Researcher: Which surface of the target does this antibody cover?

Modeller: The target is the DUF6965 domain-containing protein from Pedobacter. The binder sits over the strand segments E20 to E22 and V25 to V27, the R23-G24 loop between them, and nearby helices that include F33, H37, F53, R56, R63 and E66. It is a mixed surface: exposed hydrophobic side chains beside arginines and glutamates. Everything here, structures and outcomes alike, is computed from predicted complexes judged at the interface, not measured.

Researcher: Here are the sequences, with residues numbered sequentially along each chain.
Target: MSIEELEAYFTGINLPDQIELERGVMVMNVPLFLESHLNYVKINPDLRSAEVFIHRLNQLKDRLEELNA
Starting antibody, heavy then light: VH: QVQLVQSGAEVKKPGASVKVSCRASGYDVTFQPTSWVRQAPGQGLEWMGWILPYVNNIDYSQKLQGRVTMTTDTSTNTVYMELRTLQSDDTAVYYCARNAFFDGSGSDDSGLDVWGQGTTVTVSS VL: DVVMTQSPLSLPVTLGQPASISCRSSQSLVYRDGNTYLNWFQQGPGQSPRRLIYKVSNRASGVPDRFSGSGSGTDFTLKISRVEAEDVGVYYCMQDVQLPYTFGGGTKVEIK

Folding the sequences together gives this model.
Amino acid sequence: MSIEELEAYFTGINLPDQIELERGVMVMNVPLFLESHLNYVKINPDLRSAEVFIHRLNQLKDRLEELNA
Amino acid sequence: QVQLVQSGAEVKKPGASVKVSCRASGYDVTFQPTSWVRQAPGQGLEWMGWILPYVNNIDYSQKLQGRVTMTTDTSTNTVYMELRTLQSDDTAVYYCARNAFFDGSGSDDSGLDVWGQGTTVTVSS
Amino acid sequence: DVVMTQSPLSLPVTLGQPASISCRSSQSLVYRDGNTYLNWFQQGPGQSPRRLIYKVSNRASGVPDRFSGSGSGTDFTLKISRVEAEDVGVYYCMQDVQLPYTFGGGTKVEIK
């Protein structure tokens, strides 16, 4: 998903405090993680690291969908 | 080219601490986990823990919980492992190794794909 | 903790002959994404380990095709189709499906 689509997806949804994104990768403050990742991508759209941030945002989305399925 | 270079050998007395450095080049340590693995003389490999800085994800093996601290210095692209309250059975070669995770380049995503040269720590009374 | 058991502990081989190393895990290495997280490493004398195989059967970059991995669930095998002198050393399996990540005890391959 694009950054704009991800931002729209996360708007108004109920976030857990903590979540495991993948094997051993634990996010201890999901709201802060979301805010920081969205901001980083908006400021640094052309950096290779922004692709990592977008990847992690997509993982968060997939995990939330998994938990609500 | 991706490389991990570790600090030099250390000789310590029981009860002391050791801090081993692991400087990365060719990638940013902020966005990939770094594992620490040790190997006692003539023995196998033991995973000690890992750090993924950008999400503050740090996990230690239960055996070492309370004695080990892993930190980063992003300005020097360096990961540190400190082991406290050393005993003779902490004598080992200590390796840093990069966990293979997605890095924006389409890399593979499992195992420890890059290893440092190792740091020998000898704990002797 | 996932216990990884390798066999044999020592494997004397004849140059040019095949070699096979077994690794068994105390529980499934299949993660919820459907992948199996079993890796193989090689450590030559006096050297750092290097990754040979990841996710059961994928060769790491620069690893010769005489190395192959297979298995499923809890039972895994590393094969060397024709052993060369440079293949001597200790081989380790490792799981990275759940923390703490754990290694097998190692298999020493040496030329007889």
């Amino acid at each position: 998903m694009s950054i704009e689509e991800l931002e729209a997806y996360f708007t108004g949804i109920n976030l857990p405090d903590q979540i495991e994104l993948e094997r051993g990768v634990m996010v201890m403050n999901v709201p802060l993680f979301l805010e920081s990742h969205l901001n980083y991508v908006k400021i640094n759209p052309d950096l290779r690291s922004a692709e990592v941030f977008i990847h992690r945002l997509n993982q968060l989305k997939d995990r939330l969908e998994e938990l609500n399925a | 080219q991706v490389q991990l270079v570790q600090s030099g050998a250390e000789v310590k007395k029981p009860g002391a601490s050791v801090k081993v450095s692991c400087r990365a080049s060719g990638y940013d340590v902020t966005f990939q986990p770094t594992s620490w693995v040790r190997q006692a003389p003539g023995q196998g490999l033991e995973w000690m823990g890992w750090i993924l800085p950008y999400v503050n994800n740090i996990d230690y093996s239960q055996k070492l919980q309370g004695r080990v601290t892993m930190t980063t210095d992003t300005s020097t692209n360096t990961v540190y492992m400190e082991l406290r309250t050393l005993q003779s059975d902490d004598t080992a070669v200590y390796y840093c190794a990069r966990n293979a995770f997605f890095d924006g380049s389409g890399s593979d995503d499992s195992g420890l794909d890059v290893w440092g040269q190792g740091t020998t720590v000898t704990v002797s009374s | 903790d996932v216990v990884m058991t390798q066999s044999p502990l020592s494997l004397p081989v004849t140059l040019g002959q095949p070699a096979s190393i077994s690794c068994r895990s105390s529980q499934s290495l299949v993660y919820r994404d459907g992948n199996t997280y079993l890796n193989w490493f090689q450590q030559g004398p006096g050297q750092s380990p290097r990754r040979l195989i990841y996710k059961v059967s994928n060769r790491a970059s620069g690893v010769p095709d005489r190395f192959s991995g297979s298995g499923s669930g809890t039972d895994f095998t590393l094969k060397i189709s024709r052993v060369e002198a440079e293949d001597v050393g200790v081989y380790y399996c490792m799981q990275d499906v759940q923390l703490p990540y754990t290694f097998g005890g190692g298999t020493k391959v040496e030329i007889k």

Modeller: That antibody is the first reference. An edit is carried forward only if it is predicted to beat the reference of the moment.

Researcher: The first trial is R to Y at position 32 of the light chain, in CDR-L1. I'm tempted to drop it from the panel. Would that mean missing a better binder?

Modeller: No, it is predicted to bind about the same, so the reference stays. Light R32 forms salt bridges with target E20 and E66 and hydrogen-bonds to the backbone of E20, but it also lies near the like-charged R63. Y32 gives up the salt bridges, packs on R63 and E66, and hydrogen-bonds to the backbone of L21. Light Y31 also gains a hydrogen bond to E20. The new contacts may roughly offset the lost charge pairing.

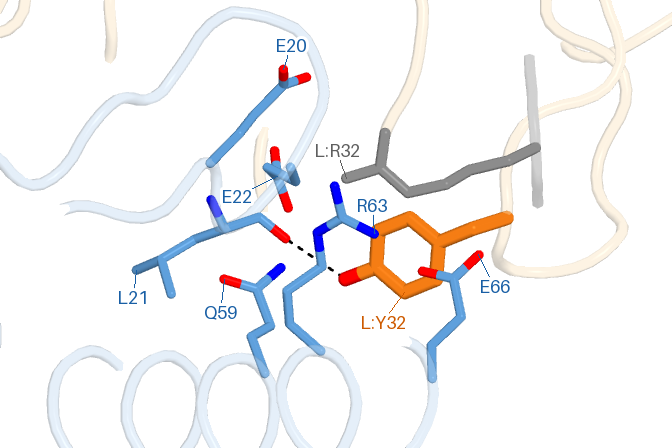
Light-chain R32 to Y, shown with the old side chain in gray, the new one in orange and target residues, including E20, R63 and E66, in blue. Dashes in these pictures mark polar contacts in a single prediction; a bond that most other predictions lack is treated as absent in the text.

Researcher: Next, two light-chain edits together: Y to K at position 31 in CDR-L1, and L to N at position 99 in CDR-L3. Does the pair show enhanced affinity over the reference?

Modeller: No, predicted affinity is far lower, and neither edit is kept. In the reference, light Y31 packs on target E22 and R23 and hydrogen-bonds to the backbone of R23, while L99 packs on G24. Neither replacement settles into a position the prediction is sure of, so no new contacts can be read. Putting a positive lysine near R23 may be part of the problem, but the trial can't divide the blame between the two edits.

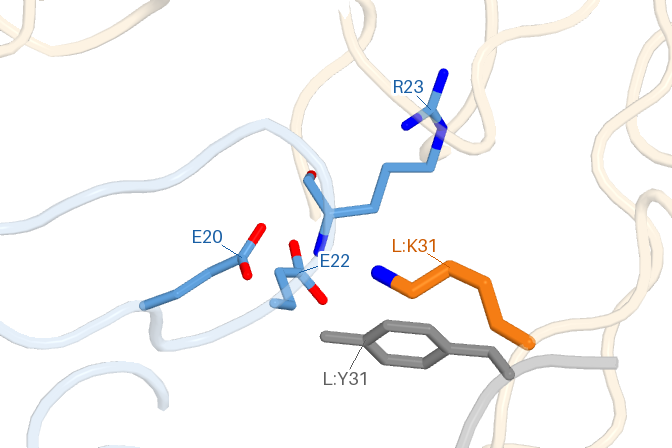
Light-chain Y31 to K, near target E20, E22 and R23.

Researcher: Now Q to L at position 32 of the heavy chain, in CDR-H1. Does it reduce binding to the target?

Modeller: No, the model expects it to improve binding, and L32 joins the reference. The contacts don't explain why: neither Q32 nor L32 steadily touches the target. Elsewhere, heavy Y54 swaps a hydrogen bond to R56 for one to H37, and light Y37 loses its hydrogen bond to R23. That is no clear gain, so the cause stays open.

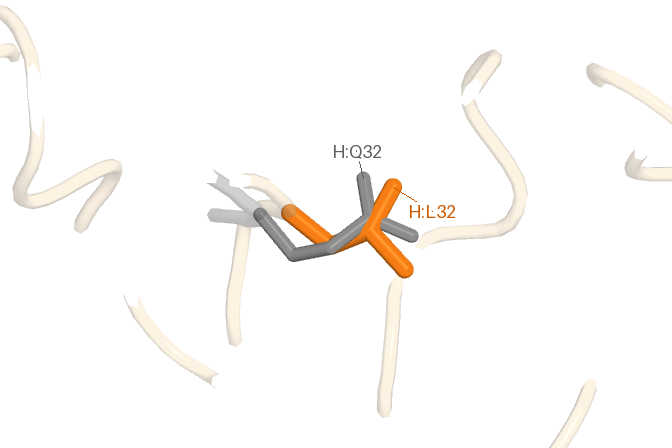
Heavy-chain Q32 to L, with no target residue close enough to be drawn.

Researcher: With L32 in place, the next trial is N to G at position 56 of the heavy chain, in CDR-H2. Should it be dropped, or would we lose a better binder?

Modeller: Drop it; predicted binding declines. N56 has no steady target contact, and glycine has no side chain to add one. The changes are in its neighbours: heavy F31 moves from target F53 to R48, L52 stops packing on V25, and Y54 loses its hydrogen bond to H37. V55 and the backbone of T30 each pick up a contact with R56. Glycine's extra flexibility may loosen the loop that holds L52 and Y54.

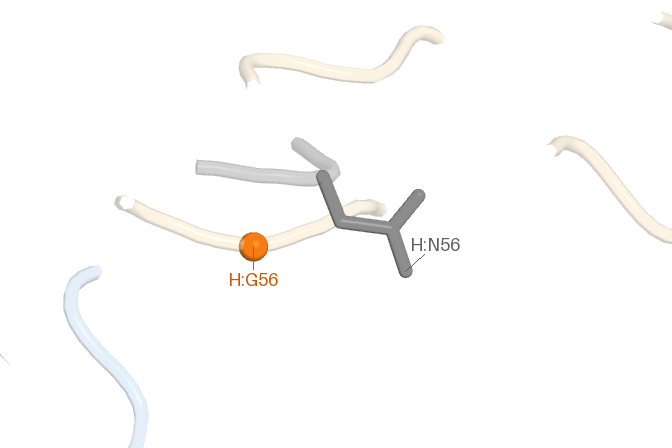
Heavy-chain N56 to G, with no target residue close enough to be drawn.

Researcher: F to D at position 101 of the heavy chain, in CDR-H3. Is its affinity enhanced over the reference?

Modeller: No, it is predicted to be weaker, and F101 stays. F101 packs on target E22, R23 and V25; D101 makes no steady contact with the target at all. Heavy F102 also stops packing on V52, and light Y101 loses its hydrogen bond to the backbone of R23. A small, charged side chain is probably a poor substitute for a large aromatic one beside V25.

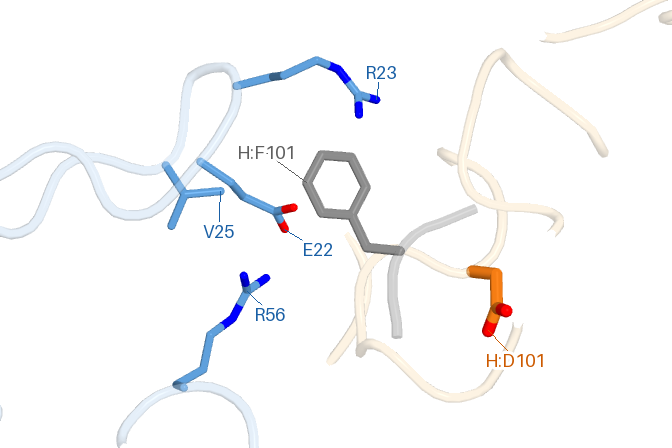
Heavy-chain F101 to D, with target E22, R23, V25 and R56.

Researcher: Y to S at position 54 of the heavy chain, in CDR-H2. Does that cost us binding?

Modeller: No, the predictions show a large improvement, and S54 enters the reference. Y54 packs on target H37 and F53 and hydrogen-bonds to H37. S54 still packs on F53 but hydrogen-bonds to R56 instead. Around it, heavy F31 now packs on target Y40 and bonds to R56 through its backbone, and V55 reaches V27, though N57 loses its hydrogen bond to the backbone of G24. The smaller side chain may let the neighbouring residues sit closer.

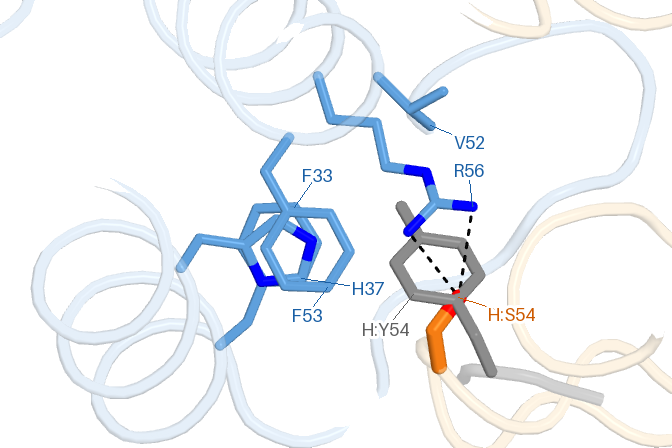
Heavy-chain Y54 to S, with target F33, H37, V52, F53 and R56.

Researcher: Against that S54 reference, take Y to I at position 37 of the light chain, in CDR-L1. Is it safe to leave out?

Modeller: Yes, leave it out; binding is predicted to weaken. Y37 packs on target R23, and so does I37, so the listed contact survives. What goes is the aromatic ring, which can be a good partner for a positively charged arginine. Heavy D108 also ends up near the like-charged E22. Either might contribute, but the contacts don't settle it.

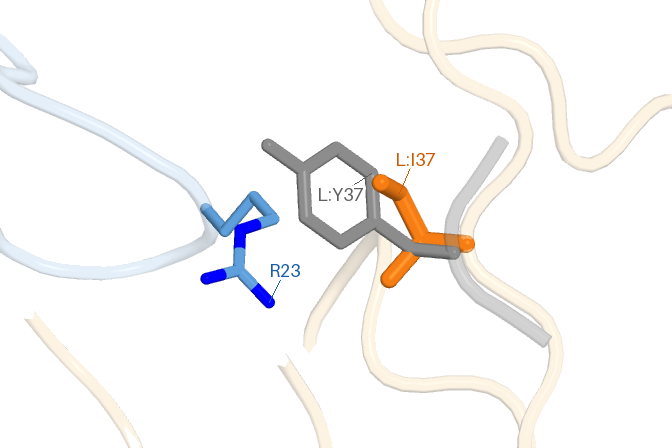
Light-chain Y37 to I, with target R23.

Researcher: Back to position 101 of the heavy chain, this time F to M. Does a hydrophobic replacement bring higher affinity than the reference?

Modeller: No, affinity is predicted to be far lower, so F101 remains. M101 still packs on target E22 and V25 but no longer on R23. The heavy chain also loses three contacts further away: F31 with Y40, F31's backbone with R56, and S54 with R56. Hydrophobicity alone doesn't seem to be enough here; the broad, rigid ring probably matters.

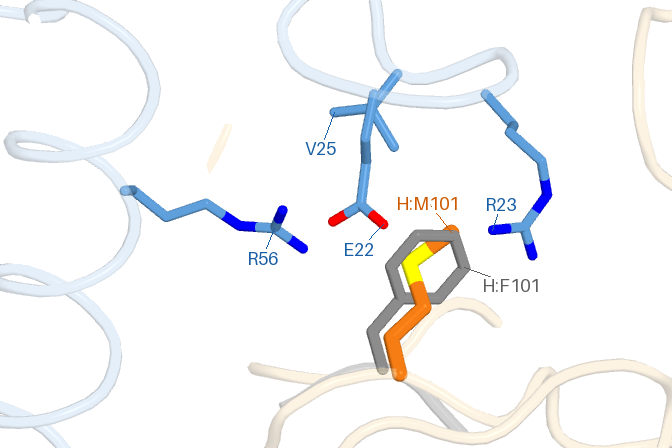
Heavy-chain F101 to M, with target E22, R23, V25 and R56.

Researcher: D to N at position 96 of the light chain, in CDR-L3. Does so small an edit reduce binding?

Modeller: Yes, and the predicted loss is large, so D96 stays. D96 forms a salt bridge with target R23 and also hydrogen-bonds to it through its own backbone. N96 keeps the backbone bond, but being neutral it can't form the salt bridge. Heavy F31 and S54 lose their hydrogen bonds to R56 as well. The missing negative charge is the likeliest reason.

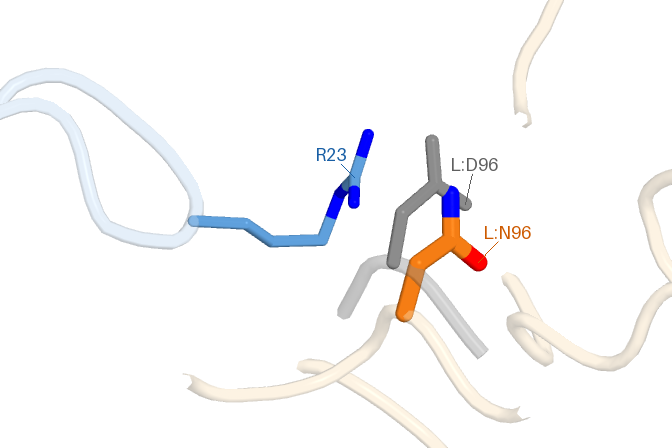
Light-chain D96 to N, with target R23.

Researcher: W to Y at position 50 of the heavy chain, in CDR-H2. I'd be inclined to cut it. Would we miss something better?

Modeller: No, cut it; predicted binding falls sharply. W50 packs on target G24 and V25. Y50 hydrogen-bonds to the backbone of G24 but loses that packing. F31 and S54 again lose their hydrogen bonds to R56, and V55 no longer packs on it, although F101 now does. One polar contact seems not to make up for tryptophan's larger surface.

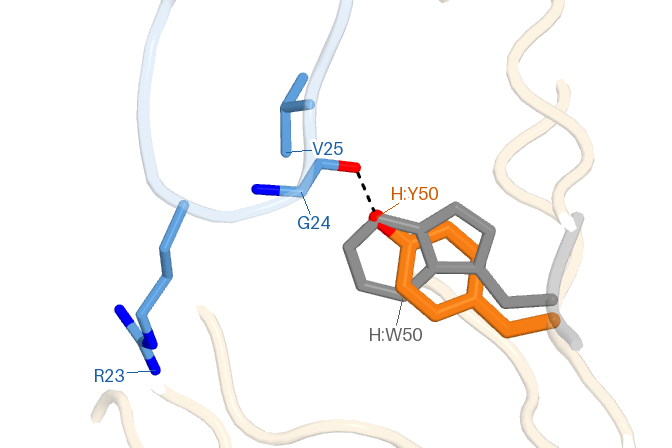
Heavy-chain W50 to Y, with target R23, G24 and V25.

Researcher: L to F at position 52 of the heavy chain, also in CDR-H2. Any enhancement over the reference?

Modeller: No, the predicted affinity is comparable, and L52 stays. L52 packs on target V25. F52 does too, and adds packing on R56, but heavy N57 loses its hydrogen bond to the backbone of M26. The extra packing and the lost bond may cancel out.

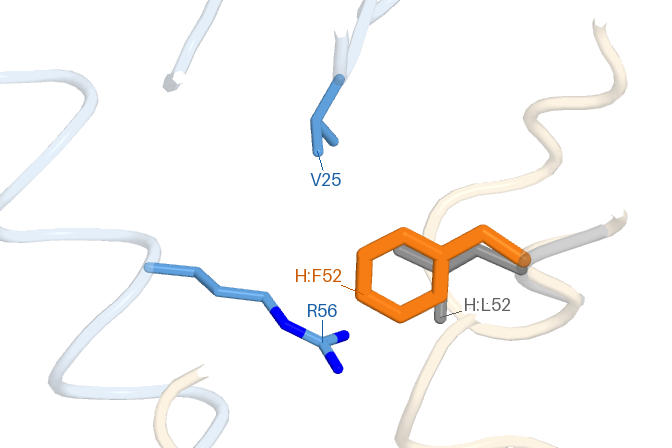
Heavy-chain L52 to F, with target V25 and R56.

Researcher: F to L at position 102 of the heavy chain, in CDR-H3. Does it lower binding?

Modeller: Yes, by a wide margin in the predictions, so F102 is retained. F102 packs on target V52 and H55, whereas L102 only grazes H55. New contacts do appear, a salt bridge from heavy D103 to R48 and a hydrogen bond from light Y37 to R23, but they don't rescue the design. Leucine is probably too small to fill the space the ring occupied.

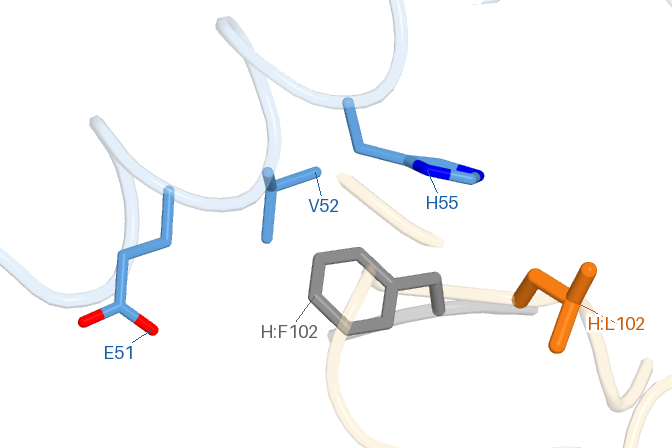
Heavy-chain F102 to L, with target E51, V52 and H55.

Researcher: Two heavy-chain edits at once: W to L at position 50 and F to S at position 101. Can both be struck from the panel?

Modeller: Yes, strike them; the pair is predicted to bind far worse. L50 has only a slight contact with target G24, where W50 packs on G24 and V25. S101 hydrogen-bonds to E22 but gives up F101's packing on E22, R23 and V25. Two large aromatic side chains shrink together, which likely leaves V25 poorly covered. The trial can't say which edit costs more.

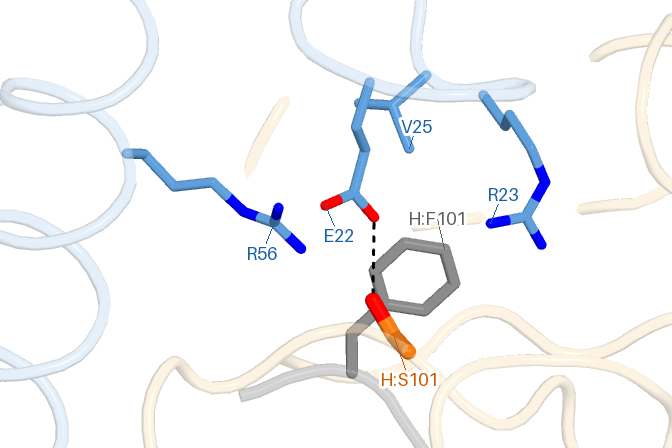
Heavy-chain F101 to S, with target E22, R23, V25 and R56.

Researcher: Another heavy-chain pair: F to M at position 31 in CDR-H1, and D to E at position 59 in CDR-H2. Is the affinity higher than the reference's?

Modeller: Yes, it is predicted to be higher, and both edits join the reference. F31 packs on target Y40, S49 and F53; M31 keeps S49 and F53 and exchanges Y40 for V52. Its backbone hydrogen bond to R56 is unchanged. D59 only brushes G24, and E59 brushes G24 and M26. Methionine's flexibility may help it fit among these helix residues, but the gain belongs to the pair, not to either edit alone.

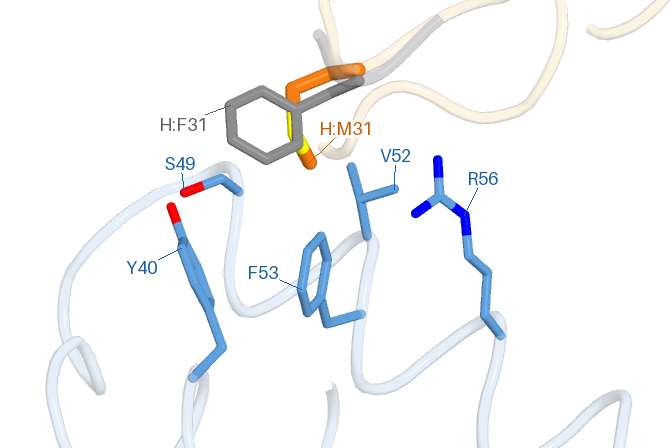
Heavy-chain F31 to M, with target Y40, S49, V52, F53 and R56.

Researcher: With M31 and E59 in the reference, try S to N at position 54 of the heavy chain. Does it reduce binding?

Modeller: Yes, the model predicts weaker binding, and S54 stays. Both side chains pack on target F53, but N54 lacks the hydrogen bond to R56 that S54 makes. Asparagine is polar too, so its larger size may be what spoils the fit.

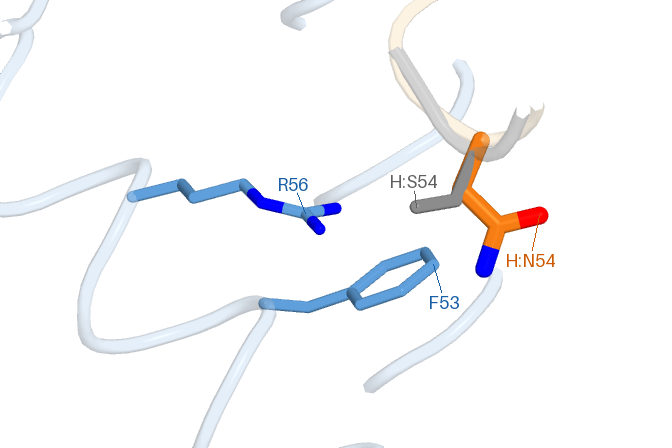
Heavy-chain S54 to N, with target F53 and R56.

Researcher: And F to M at position 102 of the heavy chain. Would leaving it out cost us a better binder?

Modeller: No, leave it out; predicted binding declines. F102 packs on target V52 and H55, while M102 turns to L21, V25 and R56. Heavy S105 loses R48, light Y31 loses E22, and heavy D109 comes near the like-charged E22. Methionine finds partners of its own, but apparently not ones that replace the aromatic packing on the helix.

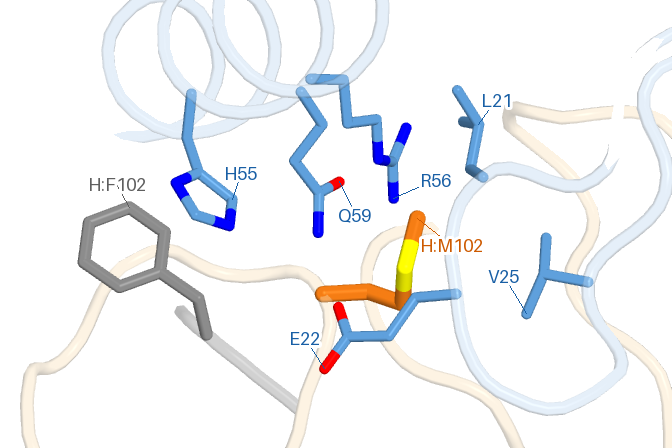
Heavy-chain F102 to M, the old binder laid onto the new pose, with target L21, E22, V25, H55, R56 and Q59.

Researcher: Which design stands as the best overall?

Modeller: The reference with four heavy-chain edits: F31 to M, Q32 to L, Y54 to S and D59 to E. It is predicted to bind far better than the starting antibody, though whether it really binds is unknown.
Final antibody, heavy then light: VH: QVQLVQSGAEVKKPGASVKVSCRASGYDVTMLPTSWVRQAPGQGLEWMGWILPSVNNIEYSQKLQGRVTMTTDTSTNTVYMELRTLQSDDTAVYYCARNAFFDGSGSDDSGLDVWGQGTTVTVSS VL: DVVMTQSPLSLPVTLGQPASISCRSSQSLVYRDGNTYLNWFQQGPGQSPRRLIYKVSNRASGVPDRFSGSGSGTDFTLKISRVEAEDVGVYYCMQDVQLPYTFGGGTKVEIK

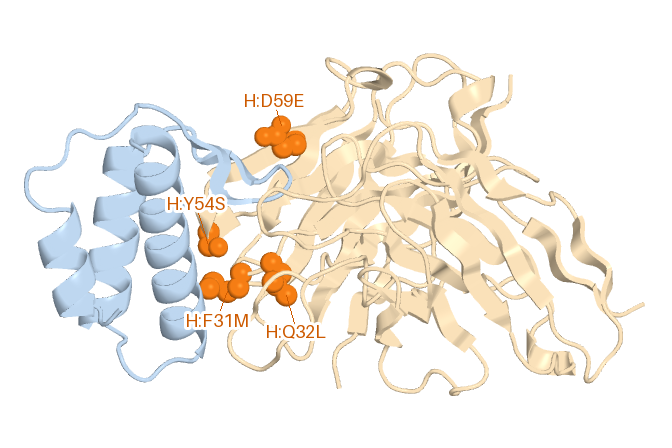
The whole final complex, with the target in pale blue, the binder in pale orange and the side chains that differ from the start as orange spheres.

Researcher: So what does this target want from a binder?

Modeller: The predictions favor large aromatic side chains at heavy 50, 101 and 102. W50 and F101 cover G24, V25 and the neighbouring strand residues, and F102 packs on V52 and H55. Every replacement tried at 101 and 102 is predicted to do worse, methionine included. At 50, tyrosine fails alone, and leucine only in a pair.

R23 favors a negative charge at light 96 and, it seems, an aromatic ring at light 37. Light Y31 and L99 look worth keeping, but they were only changed together.

Near F53 and R56, heavy 54 favors a small polar side chain: serine is predicted to beat both tyrosine and asparagine. Methionine at heavy 31 looks good, with the caveat that it came with E59. Heavy 52 accepts leucine or phenylalanine, and light 32 accepts arginine or tyrosine.

Avoid shrinking the aromatic residues, neutralizing light D96 or putting glycine at heavy 56. And keep an open mind about positions that don't touch the target: L32 is predicted to help, and the contacts don't say why.